Student: The surface this nanobody covers is a patch of helices and loops, rich in aromatic rings and lysines, on a Bacillales transposase putative helix-turn-helix domain-containing protein.

Target: MKRAYLIEIKPTTEQISKIRQTIGVCRYIYNLYISKNKEVYESEGKFLSGYDFSKWLNNIHTKECDQWIKEVSSKAVKQAIMNGDKAFKRFFKGLSKFPRYKKRRSNM

Starting binder: EVQLLESGGGLVQPGGSLRLSCAASGFTSRTYVDSWVRQAPGKGPEWVSGILSGGSYTYYADSVKGRFTISRDNSKNTLYLQMNSLRAEDTAVYYCARREFDPNYDGKEYRGQGTLVTVSS

A model of the two together, with the target as the first chain:
């Protein structure tokens, strides 16, 4: 699909707020996955798959903190984790540099 | 001072085997990926295989799967590439490489001087 969808989309103020909340949570989850992987790699020399991170996130982390993550679409959270997993795999195969933390953009 | 020193190259007949070694010294980072990269005459570099520093995860280019095996001996800080069933198209200079990684900064990348492997009758 070409980049012409702007004509079709005119979100309300509330819809803009929800989109920004979702983007922020997905950025946080992506960065948390990178941080958790760095921690596991340094301590155990192991790669934490997106599947294992998702289990940790859902079964341990969100029961103790960051419970607000559950207010965002689980599909969006799963996609953020999958993007991190793909980034690590591309790095391991020599196809890209090591995944960098994503930065927040102030006017999003 | 950091060093990566390759050895074990040479002339071998098709179907033969070689084991390449890469001795690493002077490195202080504990977060890195080691790999083998080869460059055939007149061609660009081709990634061959990689291994994580602390684990047993290994990765291979499709062109070498089943014939090449990457390994390391942590007590000697040495990386190996066992190459079996060699073919003429495996002829190249083989380099070991270390890519240090950090999510806050671009990591440093190091490469040895290379060792020549020639597969010819």
């Amino acid at each position: 699909m070409k980049r012409a969808y702007l004509i079709e989309i005119k979100p309300t103020t509330e819809q803009i707020s929800k989109i920004r909340q979702t983007i922020g949570v997905c950025r946080y989850i992506y960065n948390l996955y990178i941080s958790k992987n760095k921690e596991v790699y340094e301590s155990e020399g192991k790669f934490l798959s997106g599947y294992d991170f998702s289990k940790w996130l859902n079964n341990i982390h969100t029961k103790e903190c960051d419970q607000w993550i559950k207010e965002v679409s689980s599909k969006a959270v799963k996609q953020a984790i999958m993007n991190g997993d793909k980034a690590f795999k591309r790095f391991f195969k020599g196809l890209s540099k090591f995944p960098r933390y994503k930065k927040r953009r102030s006017n999003m | 001072e950091v060093q990566l020193l390759e050895s074990g190259g040479g002339l071998v007949q098709p179907g033969g085997s070689l084991r390449l070694s890469c001795a690493a010294s002077g490195f202080t980072s504990r977060t890195y990926v080691d790999s083998w990269v080869r460059q055939a005459p007149g061609k660009g570099p081709e990634w061959v295989s990689g291994i994580l520093s602390g684990g047993s995860y290994t990765y291979y280019a499709d062109s070498v799967k089943g014939r090449f095996t990457i390994s390391r001996d942590n007590s000697k800080n040495t990386l190996y590439l066992q190459m079996n069933s060699l073919r003429a198209e495996d002829t190249a200079v083989y380099y070991c490489a270390r890519r240090e990684f950090d999510p806050n900064y671009d990591g440093k990348e190091y490469r040895g001087q290379g060792t020549l492997v020639t597969v010819s009758s």

Tutor: All structures and binding effects here are computed predictions, not laboratory measurements. Each trial makes swaps in the parent sequence, the best binder so far, and is compared with it.

Student: T31Y comes with P103E. T31 rests on target Y41 and E42; P103 meets target I34, K38, F98, R100 and Y101. What is predicted for binding?

Tutor: Decline. No reliable complex emerges, and neither swap can be singled out.

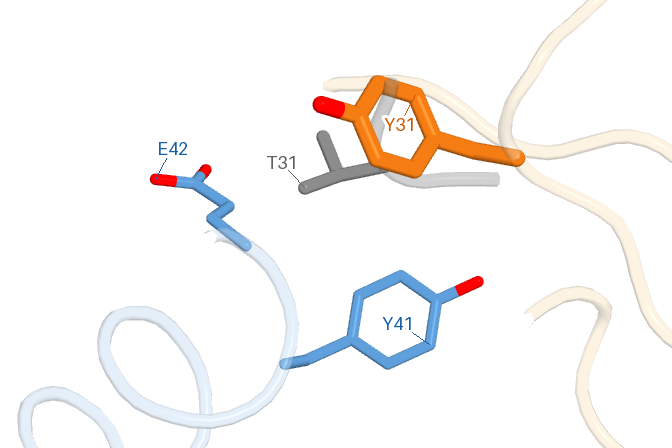
T31Y near target Y41 and E42, with the old side chain gray, the new orange and target residues blue. In every panel, a dashed line is a polar contact in that particular model; the text counts only contacts that most of the models share.

Student: G54 grazes target Y41 and G45, and Y105 grazes target R100. Would you expect G54S with Y105D to destabilise the complex?

Tutor: Yes, probably. The binder's placement becomes uncertain, so contacts offer no explanation.

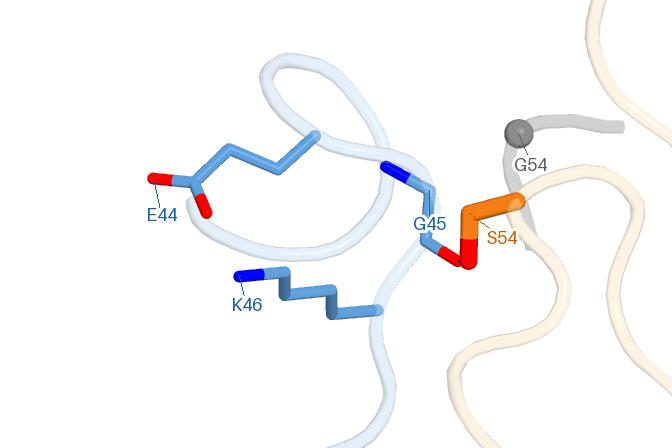
G54S near target E44, G45 and K46.

Student: Does pairing T31Y, beside target Y41 and E42, with Y105D, beside target R100, give a stronger binder?

Tutor: No, predicted weaker, again without a trustworthy structure.

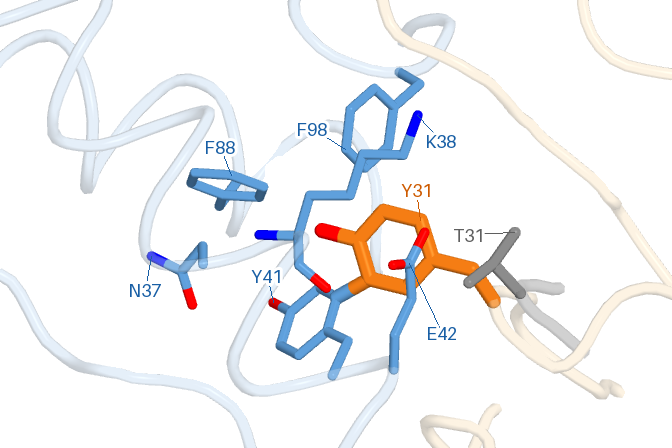
T31Y with target K38, Y41 and E42.

Student: P103 lies against target F98 and its neighbours, with backbone hydrogen bonds to target R100 and Y101. What is the forecast for P103A alone?

Tutor: Decline, with no settled placement. Alanine may be too small to cover this patch.

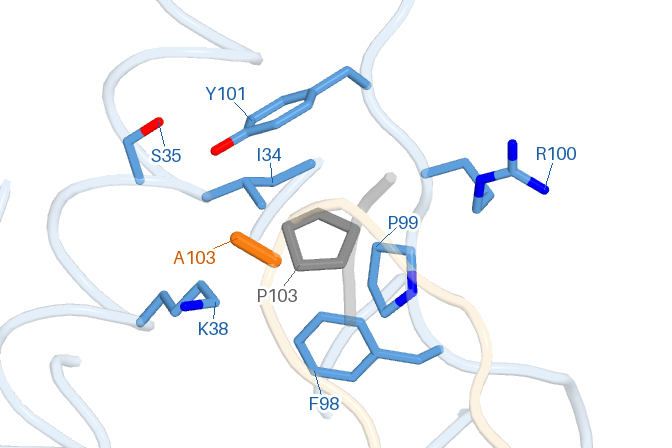
P103A, overlaid on the parent's pose, near target I34, K38 and F98.

Student: Y32's backbone bonds to target Y41, and L52 nestles among target Y41, F47 and F92. Would Y32E with L52R destabilise the complex?

Tutor: Yes, likely, and no dependable arrangement appears. A charge may suit that aromatic cluster poorly, though either swap could be responsible.

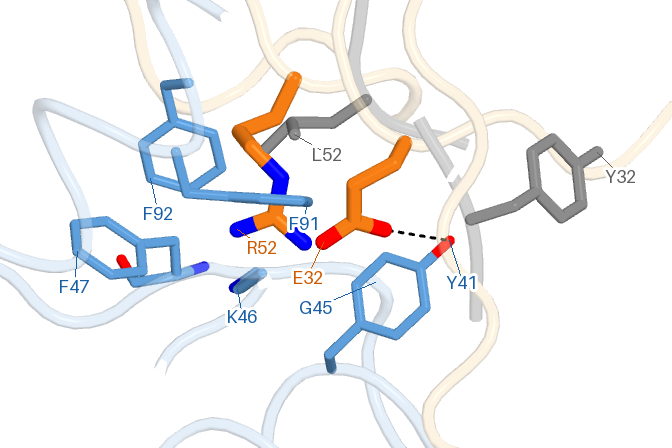
L52R and Y32E with target Y41, F47 and F92.

Student: Is T31N alone, at the contact with target Y41 and E42, stronger than the parent sequence?

Tutor: No, modelled as weaker. The geometry is too uncertain to say why.

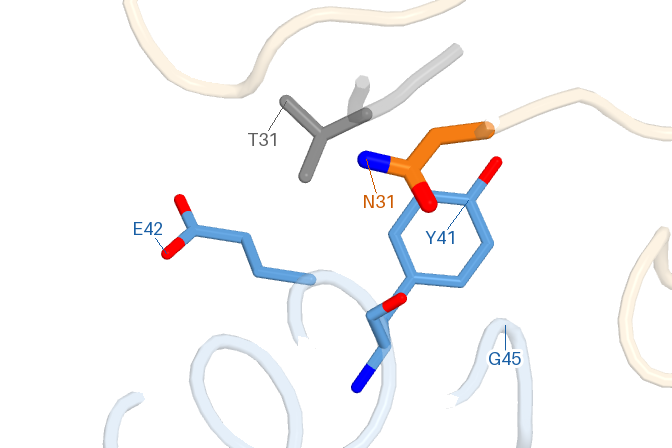
T31N near target Y41, E42 and G45.

Student: Y32F comes with R99L. Y32 bonds to target Y41, while R99 leans on target F91 and bonds to its backbone. The predicted effect?

Tutor: Decline, without a clear docking position. Leucine cannot make arginine's side-chain hydrogen bond, a plausible but unisolated cause.

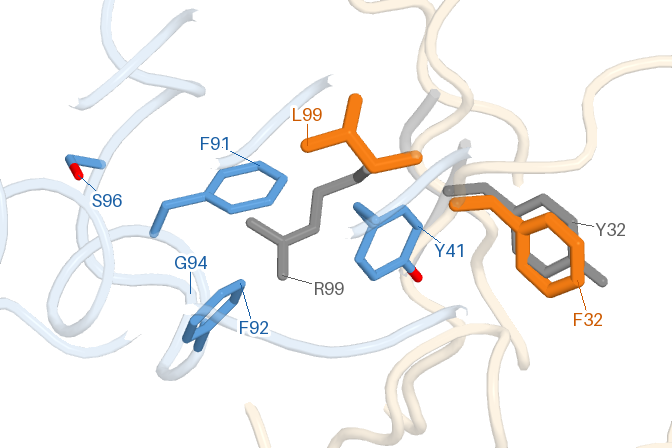
R99L and Y32F, overlaid on the parent's pose, with target Y41 and F91.

Student: Would P103W, replacing the proline against target I34, K38, F98 and Y101, destabilise the complex?

Tutor: No, stability likely stays about the same. Tryptophan covers target N37, K38, Y41, F88 and F98, but binder Y32 loses its bond to target Y41, and binder D106 its salt bridge to target K97. Gains and losses may cancel, and the swap is not kept.

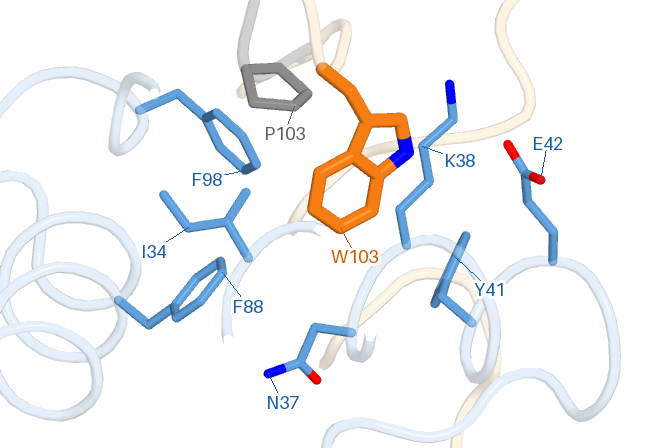
P103W among target N37, K38, F88 and F98.

Student: Y57 rests against target F47. Is Y57N a stronger binder?

Tutor: Yes, predicted stronger. Asparagine hydrogen-bonds to the backbone of target F47, suggesting that a short polar group suits this loop edge better than a bulky ring. Y57N joins the parent sequence.

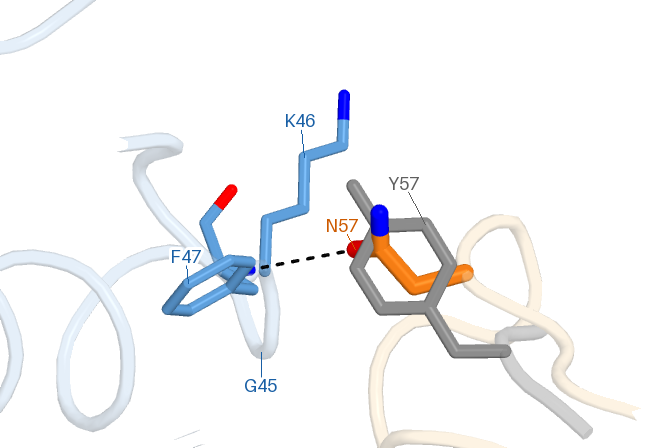
Y57N beside target G45, K46 and F47.

Student: T31 sits on target Y41 and E42, and S56 skims target K46. What is expected from T31R with S56R?

Tutor: A large decline. R31 reaches the backbone of target E42 and S43, but R56 puts positive charge near target K46, and binder S53 loses its backbone bond to target Y41. Repulsion and that loss may outweigh the new bonds.

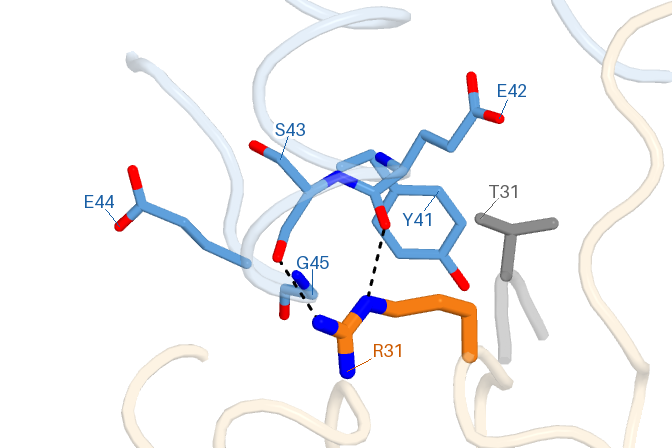
T31R with target Y41, E42, S43 and E44.

Student: L52 touches target Y41, F47 and F92; P103 now touches target K38, F98 and Y101. Would L52I with P103Y destabilise the complex?

Tutor: Yes, likely severely. No credible placement remains to show which swap matters.

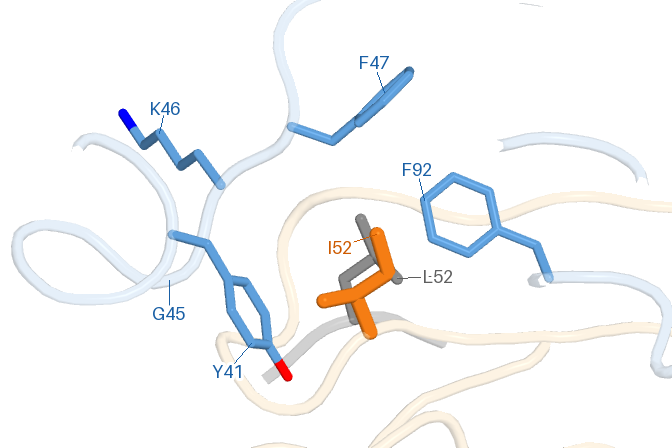
L52I near target Y41, F47 and F92.

Student: N57V removes the side chain that bonds to target F47, and P103W replaces the proline on target K38, F98 and Y101. Is the pair stronger?

Tutor: Yes, predicted stronger, and both are carried forward. V57 makes no lasting contact, while W103 lies against target N37, K38, F88 and F98, and binder G54 gains a backbone bond to target Y41. The broad ring plausibly suits this patch, but it was neutral alone earlier, so the credit belongs to the pair.

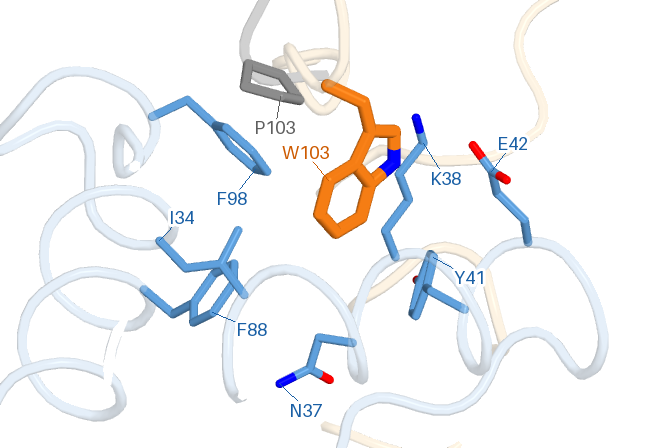
P103W with target N37, K38, F88 and F98.

Student: W103 occupies that patch, and Y105 now rests on target R100. What is the prediction for W103P with Y105D?

Tutor: A large decline. Proline recovers its original contacts but misses target N37 and F88, and aspartate hardly reaches target R100 despite the opposite charge. Losing both aromatic surfaces may be the cost.

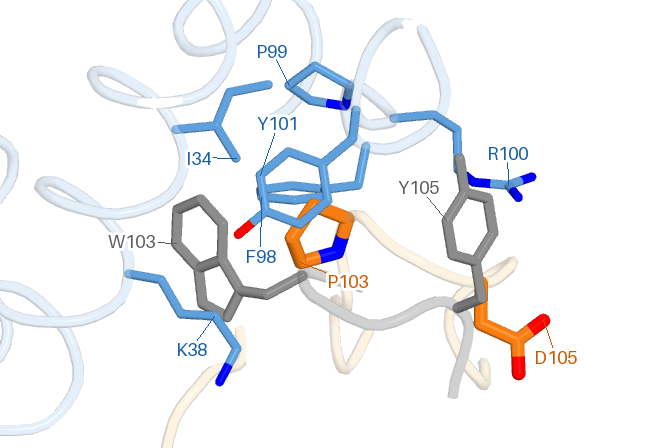
W103P and Y105D near target F98, R100 and Y101, with the old binder overlaid on the new pose.

Student: G107 has no consistent target contact. Would G107F destabilise the complex?

Tutor: No, stability is likely little changed. Phenylalanine meets target F91 and K97, but binder G54 and D102 lose contacts, perhaps offsetting that. The parent sequence stays.

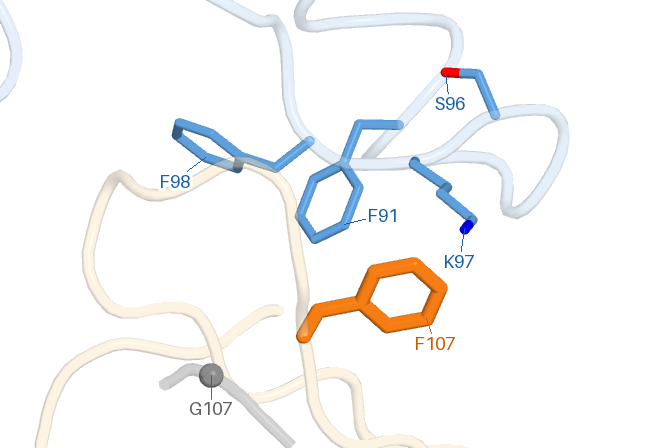
G107F near target F91 and K97.

Student: L52 sits among target Y41, F47 and F92. Is L52I alone stronger?

Tutor: No, predicted far weaker. Isoleucine keeps target Y41 and F92 but loses F47, and binder D102 loses a bond to target R100. Both isomers are hydrophobic, so shape probably matters: branching nearer the backbone seems to leave the cluster incompletely filled.

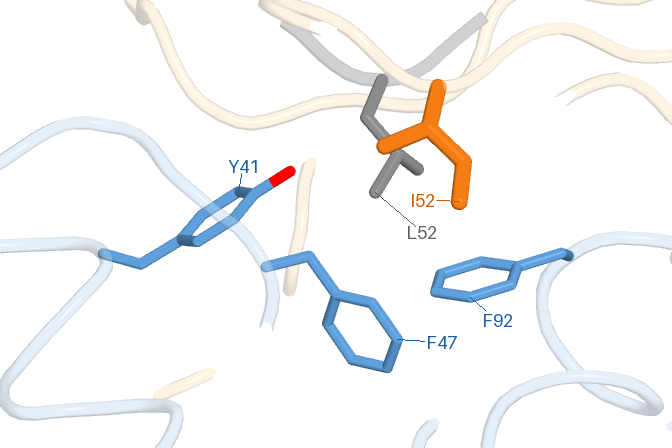
L52I among target Y41, F47 and F92.

Student: W103E with Y105D replaces the tryptophan on target N37, K38, F88 and F98 and the tyrosine on target R100. The expected consequence?

Tutor: A steep decline, with no reliable complex. Nearby positive charges apparently do not make acids a substitute for these rings.

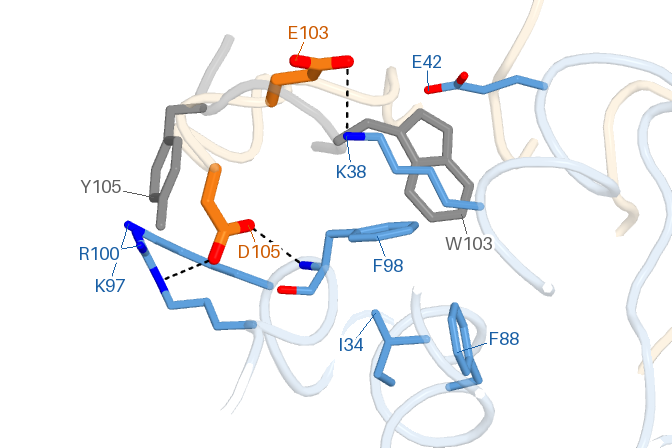
W103E and Y105D with target K38, F88, F98 and R100.

Student: Y59 contacts target K89 and F92; binder F101 contacts target Y41, F91, F92 and F98. Would Y59F with F101N destabilise the complex?

Tutor: Yes, likely greatly, leaving the placement unresolved. Removing a ring from that aromatic cluster seems more disruptive than removing a hydroxyl, but the trial doesn't separate them.

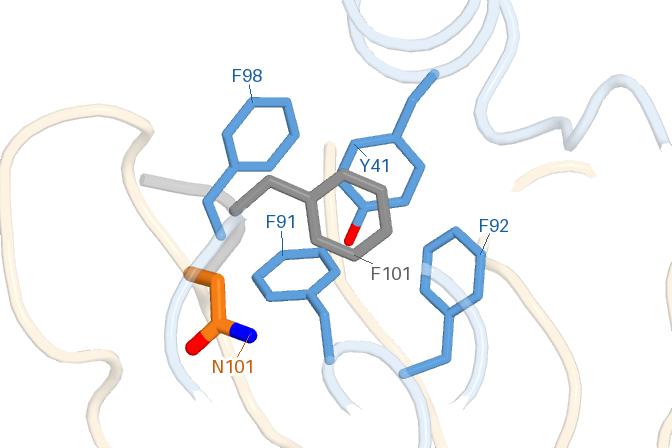
F101N among target Y41, F91, F92 and F98.

Student: G54's backbone bonds to target Y41, while V57 holds nothing steadily. Is G54S with V57N stronger?

Tutor: Yes, predicted stronger, and both are kept. Serine retains that bond and adds hydrogen bonds to target Y41 and the backbone of target G45, which binder S56 now also engages. N57 only brushes target F47. The polar network may explain the gain, but G54S fared worse alongside Y105D, so context appears to matter.

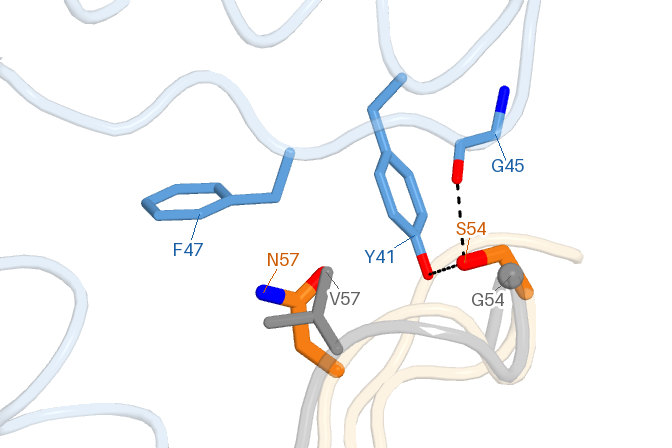
G54S and V57N with target Y41, G45 and F47.

Student: W103 now covers target I34, N37, K38, F88 and F98. What is predicted for W103R?

Tutor: A large decline, with no convincing arrangement. Arginine probably matches the hydrophobic patch poorly and may repel target K38.

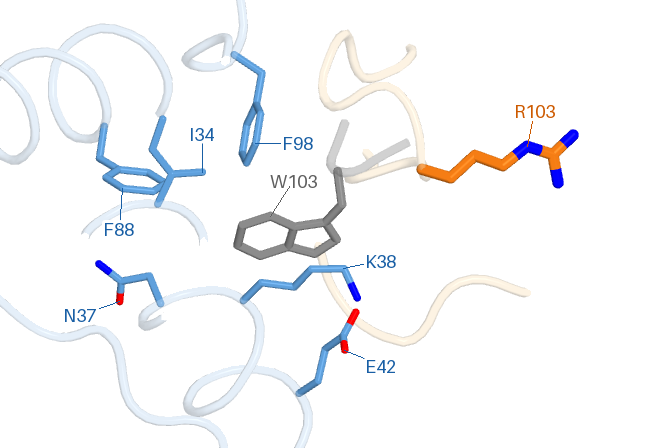
W103R, overlaid on the parent's pose, near target K38, F88 and F98.

Student: Which design comes out best overall?

Tutor: The one carrying G54S, Y57N and P103W: EVQLLESGGGLVQPGGSLRLSCAASGFTSRTYVDSWVRQAPGKGPEWVSGILSSGSNTYYADSVKGRFTISRDNSKNTLYLQMNSLRAEDTAVYYCARREFDWNYDGKEYRGQGTLVTVSS

It is predicted to bind far better than the start, with moderate confidence in its interface.

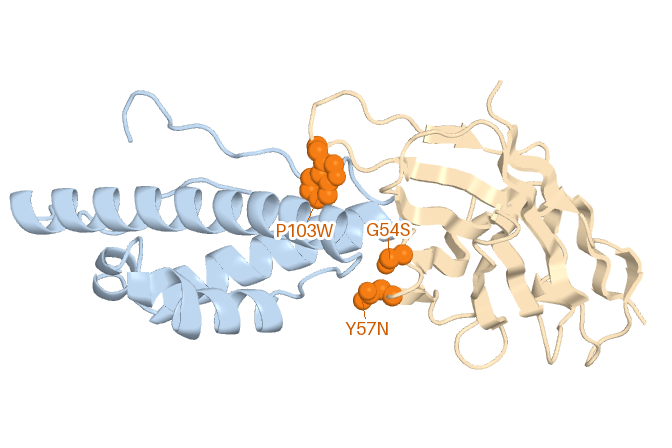
The whole final complex, target pale blue and binder pale orange, with side chains changed from the start as orange spheres.

Student: What does this target want from a binder?

Tutor: The predictions favor closely fitting hydrophobic side chains on its aromatic surface: leucine at binder position 52 against target Y41, F47 and F92, phenylalanine at 101 in the adjoining cluster, and tryptophan at 103 over target K38, F88 and F98. Around these, they favor small polar residues at binder positions 53, 54, 56 and 57, along target Y41 and the following loop. They also favor keeping binder T31, R99 and Y105, though the latter two change only in paired swaps.

They disfavor isoleucine at 52, alanine or charge at 103 and, on evidence from pairs, aspartate at 105 or positive charge beside target K46. Extra contacts alone do not ensure better predicted binding, particularly when existing ones are lost.